Side-chain choices in a minibinder against PurS

The target is PurS from Thermoprotei, a subunit of phosphoribosylformylglycinamidine synthase, an enzyme of purine biosynthesis.

Target sequence: MIYKVEFLITNKEGIRDPEGETVKKFIVDKVTNKVEDVRAGKYIVVNVNVSNKEDAENIAKLLLEKTRLYNPVIHKVEVRVKETENCHN

Starting binder, 91 residues: SNKTFLKRAMGRIFDYLEERFKDDPEKMEMIQYLRGSYEDEVDKIPDDLDVLLMYIEDYLEIMERYVLADVSEEEAEEVMEVLRRIVEENQ

The predicted pose of the binder on its target:
């Protein structure tokens, strides 16, 4: 089965978000003053071929531990695991 | 220290960008804003090489995406090659 593993990587609270700040100051504020905050991050999708959701979750943990997908000092990561439509058929 | 590497590399990166774009007030304002963001936070970043390299890479991506948004592909490649060389030379 193919599981869709989603990583949403953003800066931790208390850490500046220079990309979001740049977008707000130099792009968004030129159009409107009604936007209070802009946050920027990375959205990374990994499609994994495993037998069940638990195995996909274990692969997600392995990727976070063994790779440089994110900086654990600066970033927070939200992980979601979804079964793809191909897994239902 | 690894923090000495970070500060040397980032300083040279911002100095290069300011010189390269000195006649472009909008880019100068953005470059100077990014320098201020870096200066406010640099002392909070742990002295760990992997952390520091990822921190530099985050700034390089912002510079490429926003500072260089409206320059030609050829100029953008030239600038980014210089920035990556500065990082490599200071490791």
């Amino acid at each position: 089965m193919i599981y869709k593993v989603e990583f949403l990587i953003t800066n931790k609270e208390g850490i500046r978000d220079p990309e979001g700040e740049t977008v707000k100051k130099f792009i968004v504020d030129k159009v409107t003053n009604k936007v209070e905050d802009v946050r920027a991050g990375k959205y990374i999708v990994v499609n994994v071929n495993v037998s069940n959701k638990e195995d996909a979750e274990n692969i997600a943990k392995l990727l976070l531990e063994k790779t440089r997908l994110y900086n654990p000092v600066i970033h927070k990561v939200e992980v979601r695991v979804k079964e793809t439509e191909n897994c239902h058929n | 220290s690894n923090k000495t590497f970070l500060k040397r590399a980032m300083g040279r990166i911002f100095d290069y960008l300011e010189e390269r774009f000195k006649d472009d007030p909008e880019k100068m304002e953005m470059i100077q804003y990014l320098r201020g963001s870096y200066e406010d936070e640099v002392d909070k970043i742990p002295d760990d090489l992997d952390v520091l390299l990822m921190y530099i890479e985050d700034y390089l991506e912002i510079m490429e995406r926003y500072v260089l948004a409206d320059v030609s592909e050829e100029e953008a490649e030239e600038v980014m090659e210089v920035l990556r060389r500065i990082v490599e030379e200071n490791q």

The site on PurS includes a loop carrying Ile15 and Arg16, a helical stretch from Pro18 to Lys30, and a second loop region from Arg68 to Ile74. The binder meets it with helix 2, helix 3 and the loop between them. Each mutant is made from the best design so far, the incumbent, and compared with it. All structures and binding effects here are computed, and only experiments could confirm them.

E61L, in binder helix 3, leaves computed binding about the same. Glu61 forms a salt bridge with target Lys42, which leucine only grazes. The charge pair seems to contribute little, and the starting design remains the incumbent.

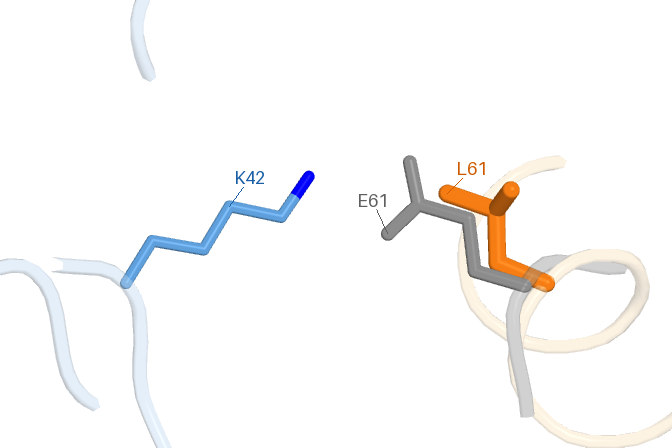
E61L beside target Lys42, with the old side chain in gray, the new one in orange and the target in blue. Each close-up shows one of several predicted models, with close polar atoms joined by dashes; the discussion ignores those that don't recur across predictions.

Y33L, in helix 2, is predicted to strengthen binding greatly and is carried forward. Tyr33 hydrogen-bonds to target Glu21 and lies against Glu21, Lys25 and Phe26. Leucine keeps only the packing with Glu21 and Lys25. Nearby, binder Glu26 now reaches target Phe26, and target Arg16 gains a hydrogen bond to the binder's Gly36 backbone and packing from its Asp40, although binder Met30 leaves target Thr22. The smaller side chain may let the helix settle more favorably.

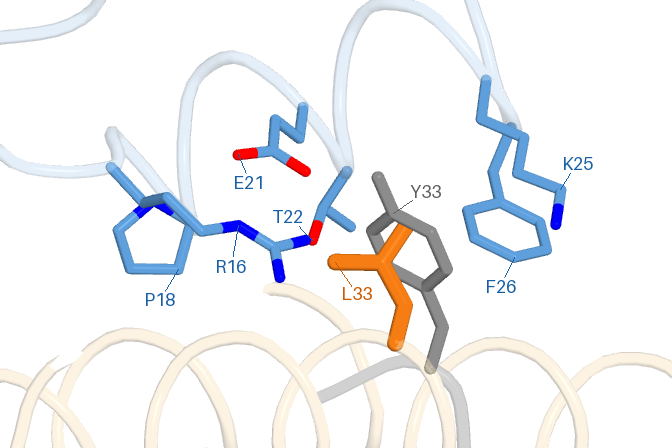
Y33L with target Arg16, Glu21, Lys25 and Phe26.

S37E, in helix 2, scores below the incumbent. Serine rests against target Arg16. Glutamate also reaches Pro18, but brings its negative charge close to target Glu21, and neighboring binder residues lose contacts with Ile15 and Arg16. Repulsion plausibly contributes to the loss, and Ser37 stays.

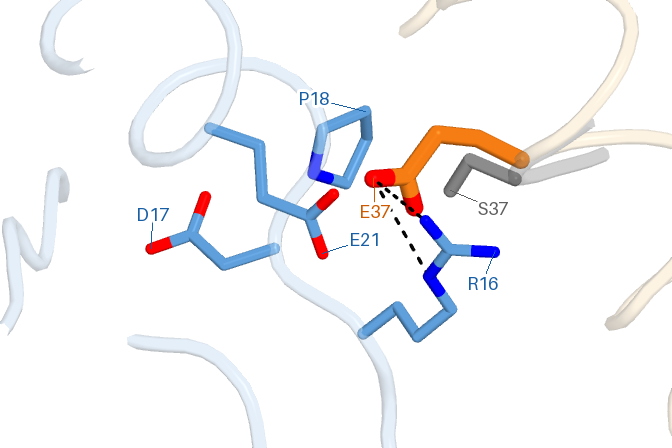
S37E with target Arg16, Asp17, Pro18 and Glu21.

With L33F, computed binding goes down. Phenylalanine restores this position's contact with target Phe26, while binder Glu26 loses its own, and binder Gly36 and Ser37 disengage from target Arg16. The pattern resembles that of tyrosine, suggesting that the ring is a liability even without a hydroxyl.

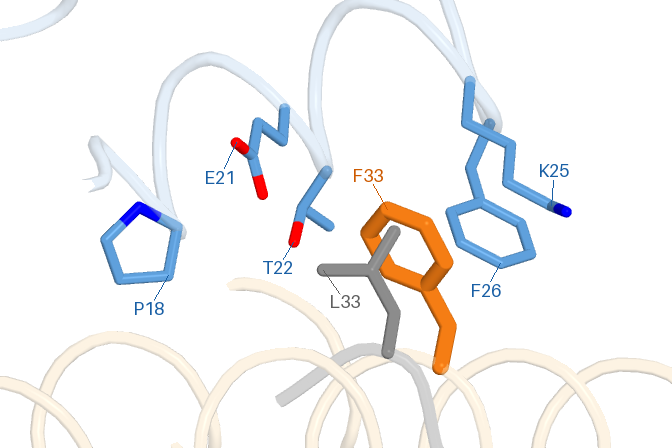
L33F with target Glu21, Thr22, Lys25 and Phe26.

L33H is predicted to weaken binding. Histidine recovers the hydrogen bond to target Glu21 and touches Phe26, but gives up the same neighboring contacts as phenylalanine. All three rings score below leucine, so shape appears to matter more here than hydrogen bonding. Leu33 stays.

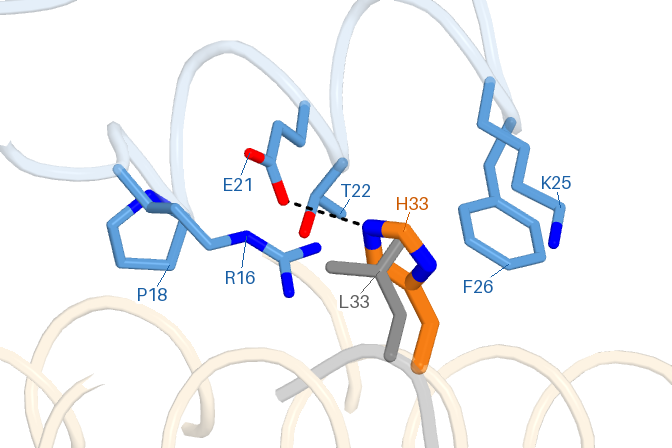
L33H with target Arg16, Glu21, Lys25 and Phe26.

E61S scores level with the incumbent and is not kept. Serine loses the salt bridge to target Lys42 and finds no lasting partner. Elsewhere the changes are mixed: binder Asp48 pairs with target Arg68, for example, while binder Met54 slips off Tyr70 and Asn71. Again the Lys42 bridge looks dispensable.

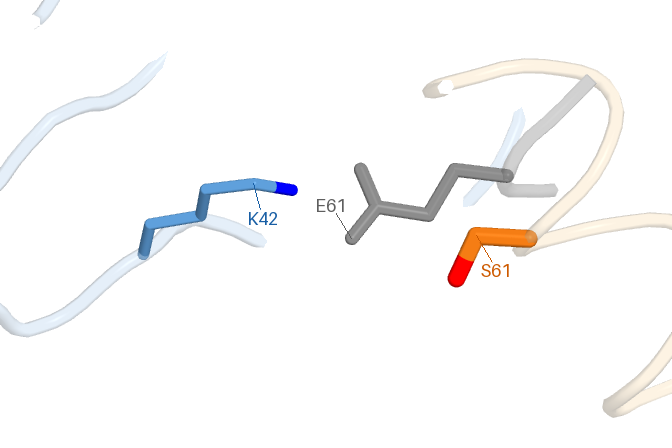
E61S beside target Lys42.

V51I, in helix 3, makes no clear difference to computed binding. Val51 touches target Val73 and hydrogen-bonds through its backbone to Asn71, whereas the larger isoleucine only brushes Asn71. The contacts do not explain why this costs so little. Valine is retained.

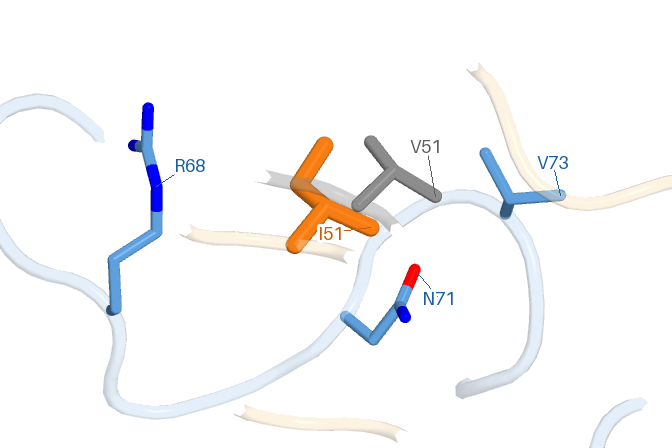
V51I with target Arg68, Asn71 and Val73.

I45L, in the loop between helices 2 and 3, raises computed binding and gives a new incumbent. Both side chains sit against target Ile74, so the contacts offer no explanation. Leucine branches one carbon farther from the backbone than isoleucine, and may simply fit this hydrophobic spot more comfortably.

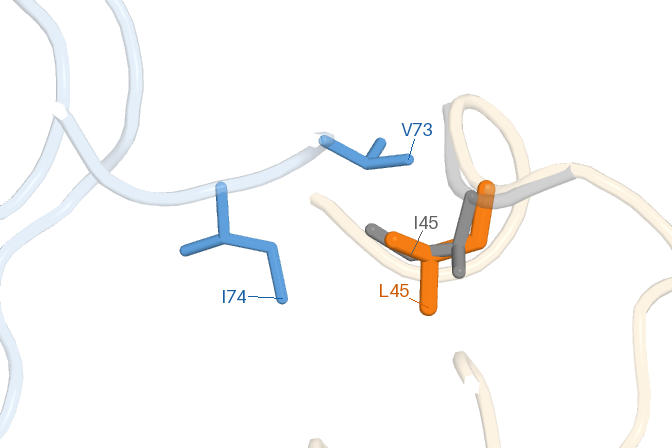
I45L with target Val73 and Ile74.

L45Y scores below the incumbent. Tyrosine covers target Val73 as well as Ile74, but the backbone hydrogen bond from binder Val51 to target Asn71 disappears. The bulky ring may displace the nearby part of helix 3, so that extra contact comes with a poorer fit. Leu45 stays.

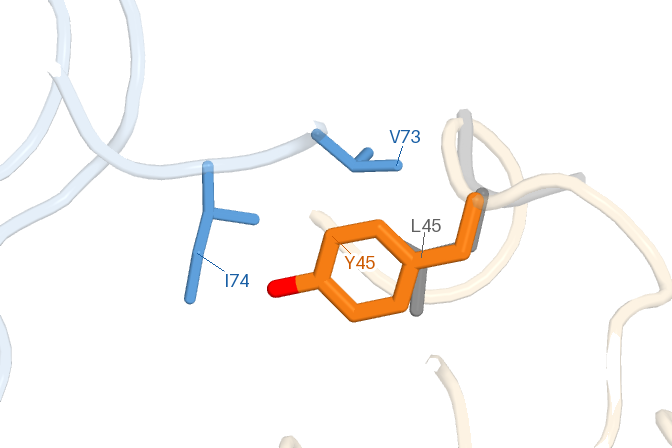
L45Y with target Val73 and Ile74.

With D50E, in helix 3, computed binding holds steady. Either acid lies against target Arg68 and forms a salt bridge with it. The flexible arginine probably accommodates the extra methylene, and the incumbent keeps Asp50.

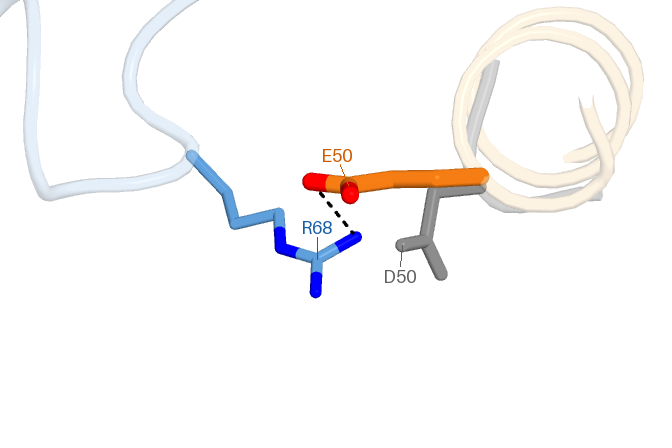
D50E beside target Arg68.

I62L, in helix 3, scores about the same as the incumbent and is set aside. Leucine meets target Pro18 and Glu19 just as isoleucine does, and binder Ser37 picks up a contact with Pro18. The swap that helps at position 45 is neutral here, so its value depends on the surroundings.

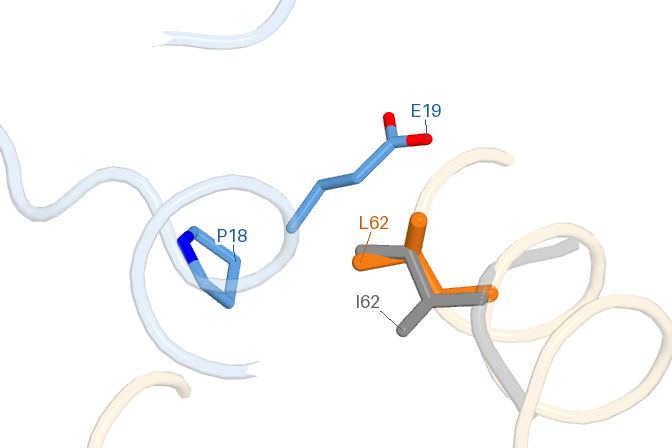
I62L with target Pro18 and Glu19.

K3Q, in helix 1, leaves predicted binding essentially unchanged. Neither lysine nor glutamine has a persistent contact with PurS. Binder Leu34 comes to touch target Pro18, without evident benefit, and Lys3 remains.

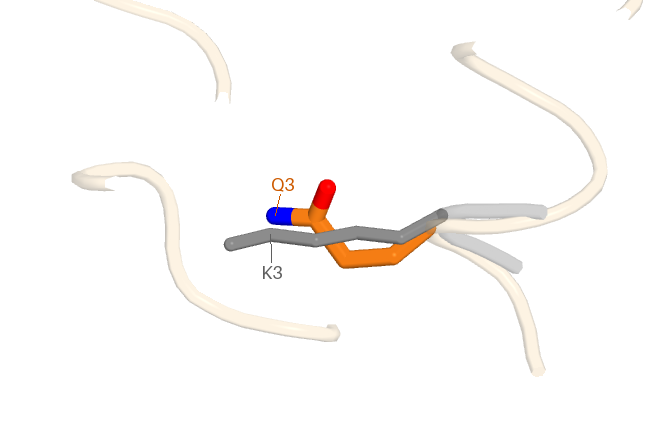
K3Q, with no target residue close enough to be drawn.

E29L, in helix 2, has no appreciable effect on computed binding and is not adopted. Both residues lean on target Phe26. The methylenes of glutamate can already pack against a ring, which may be why a fully nonpolar side chain adds nothing.

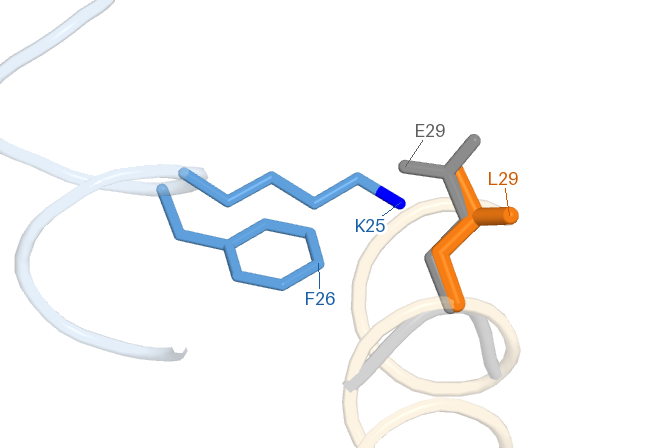
E29L with target Lys25 and Phe26.

Y55W, in helix 3, scores on a par with the incumbent. Tyrosine and tryptophan both lie against target Ile74, and the larger ring finds no additional partner. Either aromatic appears to serve, and Tyr55 stays.

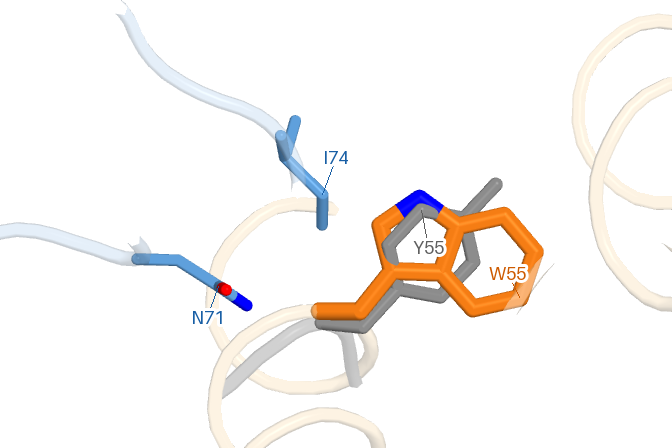
Y55W with target Asn71 and Ile74.

M54V, in helix 3, is predicted to weaken binding. Methionine extends across target Arg68, Tyr70 and Asn71, while valine scarcely reaches Arg68 and Asn71 and misses Tyr70. This surface seems to need the length and flexibility of Met54, which is retained.

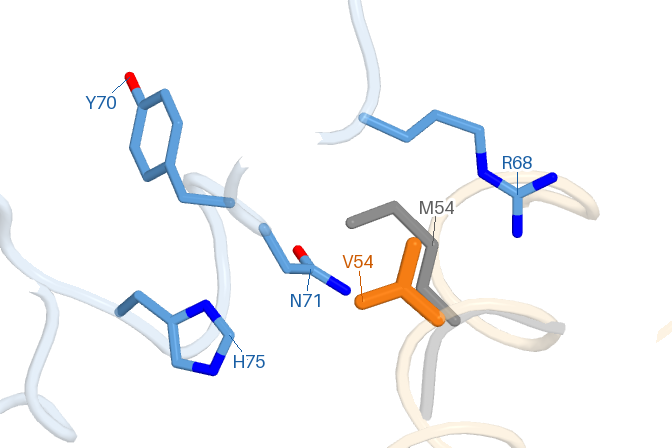
M54V with target Arg68, Tyr70, Asn71 and His75.

With S37N, computed binding stays about where it is. Asparagine keeps serine's packing with target Arg16, adds Pro18, and hydrogen-bonds to Arg16 and Glu21. Binder Leu34 also reaches Pro18, while binder Leu33 trades target Lys25 for Thr22. Polar groups must shed water to pair at an interface, and the new bonds may only repay that cost. The edit is not kept.

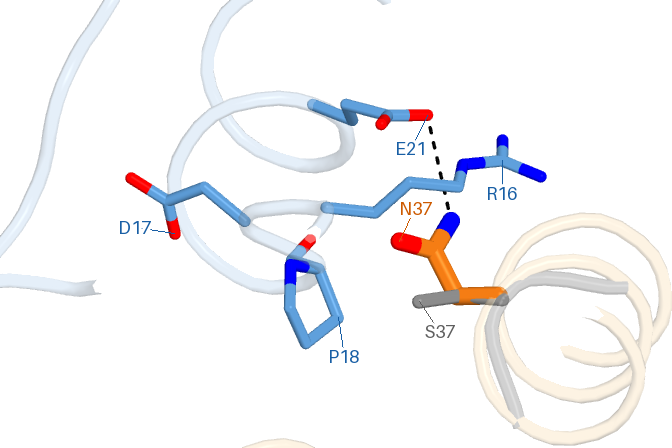
S37N with target Arg16, Asp17, Pro18 and Glu21.

S37I is predicted to strengthen binding, and this mutant becomes the incumbent. Where serine touches only target Arg16, isoleucine fits against Arg16, Pro18 and Glu21. Binder Met30 and Leu34 gain contacts with target Thr22 and Pro18, respectively. Nonpolar packing over the proline ring and the carbon portions of its charged neighbors apparently outweighs the loss of the hydrogen bond between binder Gly36 and target Arg16.

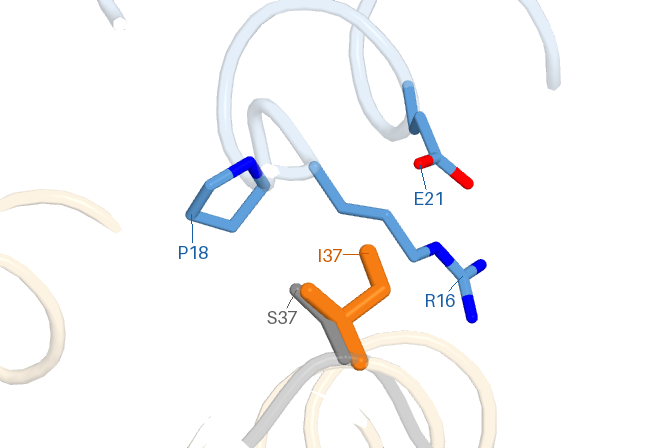
S37I with target Arg16, Pro18 and Glu21.

I37Q sends computed binding sharply down. Glutamine still touches target Arg16 and Pro18 and adds a hydrogen bond to the Arg16 backbone, but no longer packs against Glu21. Binder Met30, Leu34 and Glu41 also lose their respective contacts with target Thr22, Pro18 and Ile15. The new bond seems poor compensation for looser packing along the helix, and Ile37 stays.

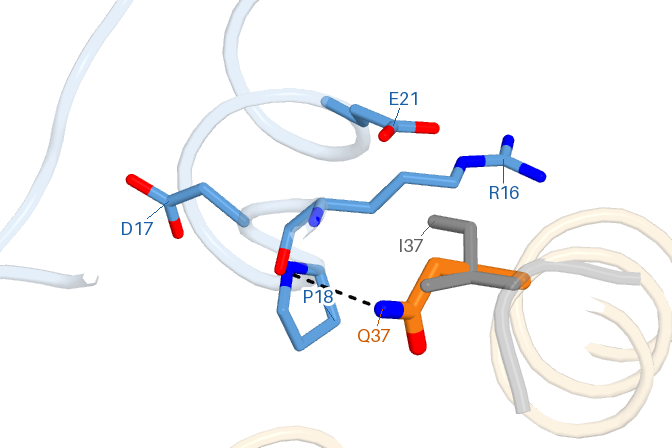
I37Q with target Arg16, Asp17, Pro18 and Glu21.

L34Q, in helix 2, scores below the incumbent and is dropped. Leucine rests on target Pro18, whereas glutamine hydrogen-bonds to that residue's backbone and to Thr22. Binder Met30 loses target Thr22, and binder Leu33 loses Lys25. As at position 37, trading nonpolar packing for hydrogen bonds appears unfavorable.

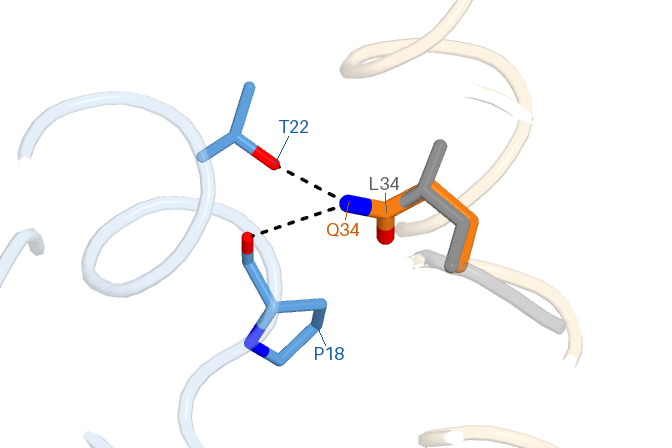
L34Q with target Pro18 and Thr22.

The best design overall carries Y33L, S37I and I45L. Its predicted binding is far stronger than that of the start, and its interface is modelled with confidence.

Final sequence: SNKTFLKRAMGRIFDYLEERFKDDPEKMEMIQLLRGIYEDEVDKLPDDLDVLLMYIEDYLEIMERYVLADVSEEEAEEVMEVLRRIVEENQ

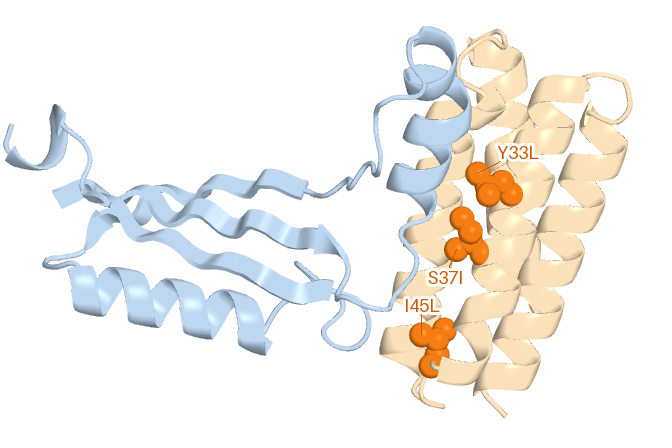
The final complex, with the target in pale blue, the binder in pale orange and the side chains that differ from the start as orange spheres.

Against this target, the predictions favor aliphatic side chains on binder helix 2: Leu33 against target Glu21 and Lys25, Leu34 on Pro18, and Ile37 across Arg16, Pro18 and Glu21. At the target's second loop region they favor leucine at binder position 45, against Ile74, and the long reach of binder Met54 over Arg68, Tyr70 and Asn71.

Around these positions, the model pairs binder Asp40, Asp50 and Arg65 with target Arg16, Arg68 and Glu19, and lays binder Tyr66 along the target helix, although no mutant tests the removal of these contacts. Binder positions 29, 50, 51, 55, 61 and 62 tolerate the substitutions tried, with no clear predicted gain.

The predictions disfavor aromatic rings at binder position 33, tyrosine at 45, a short branched residue at 54, glutamate at 37 beside target Glu21, and glutamine at 34 or 37. Around target Pro18 above all, they favor a well-fitting nonpolar side chain over an added hydrogen bond.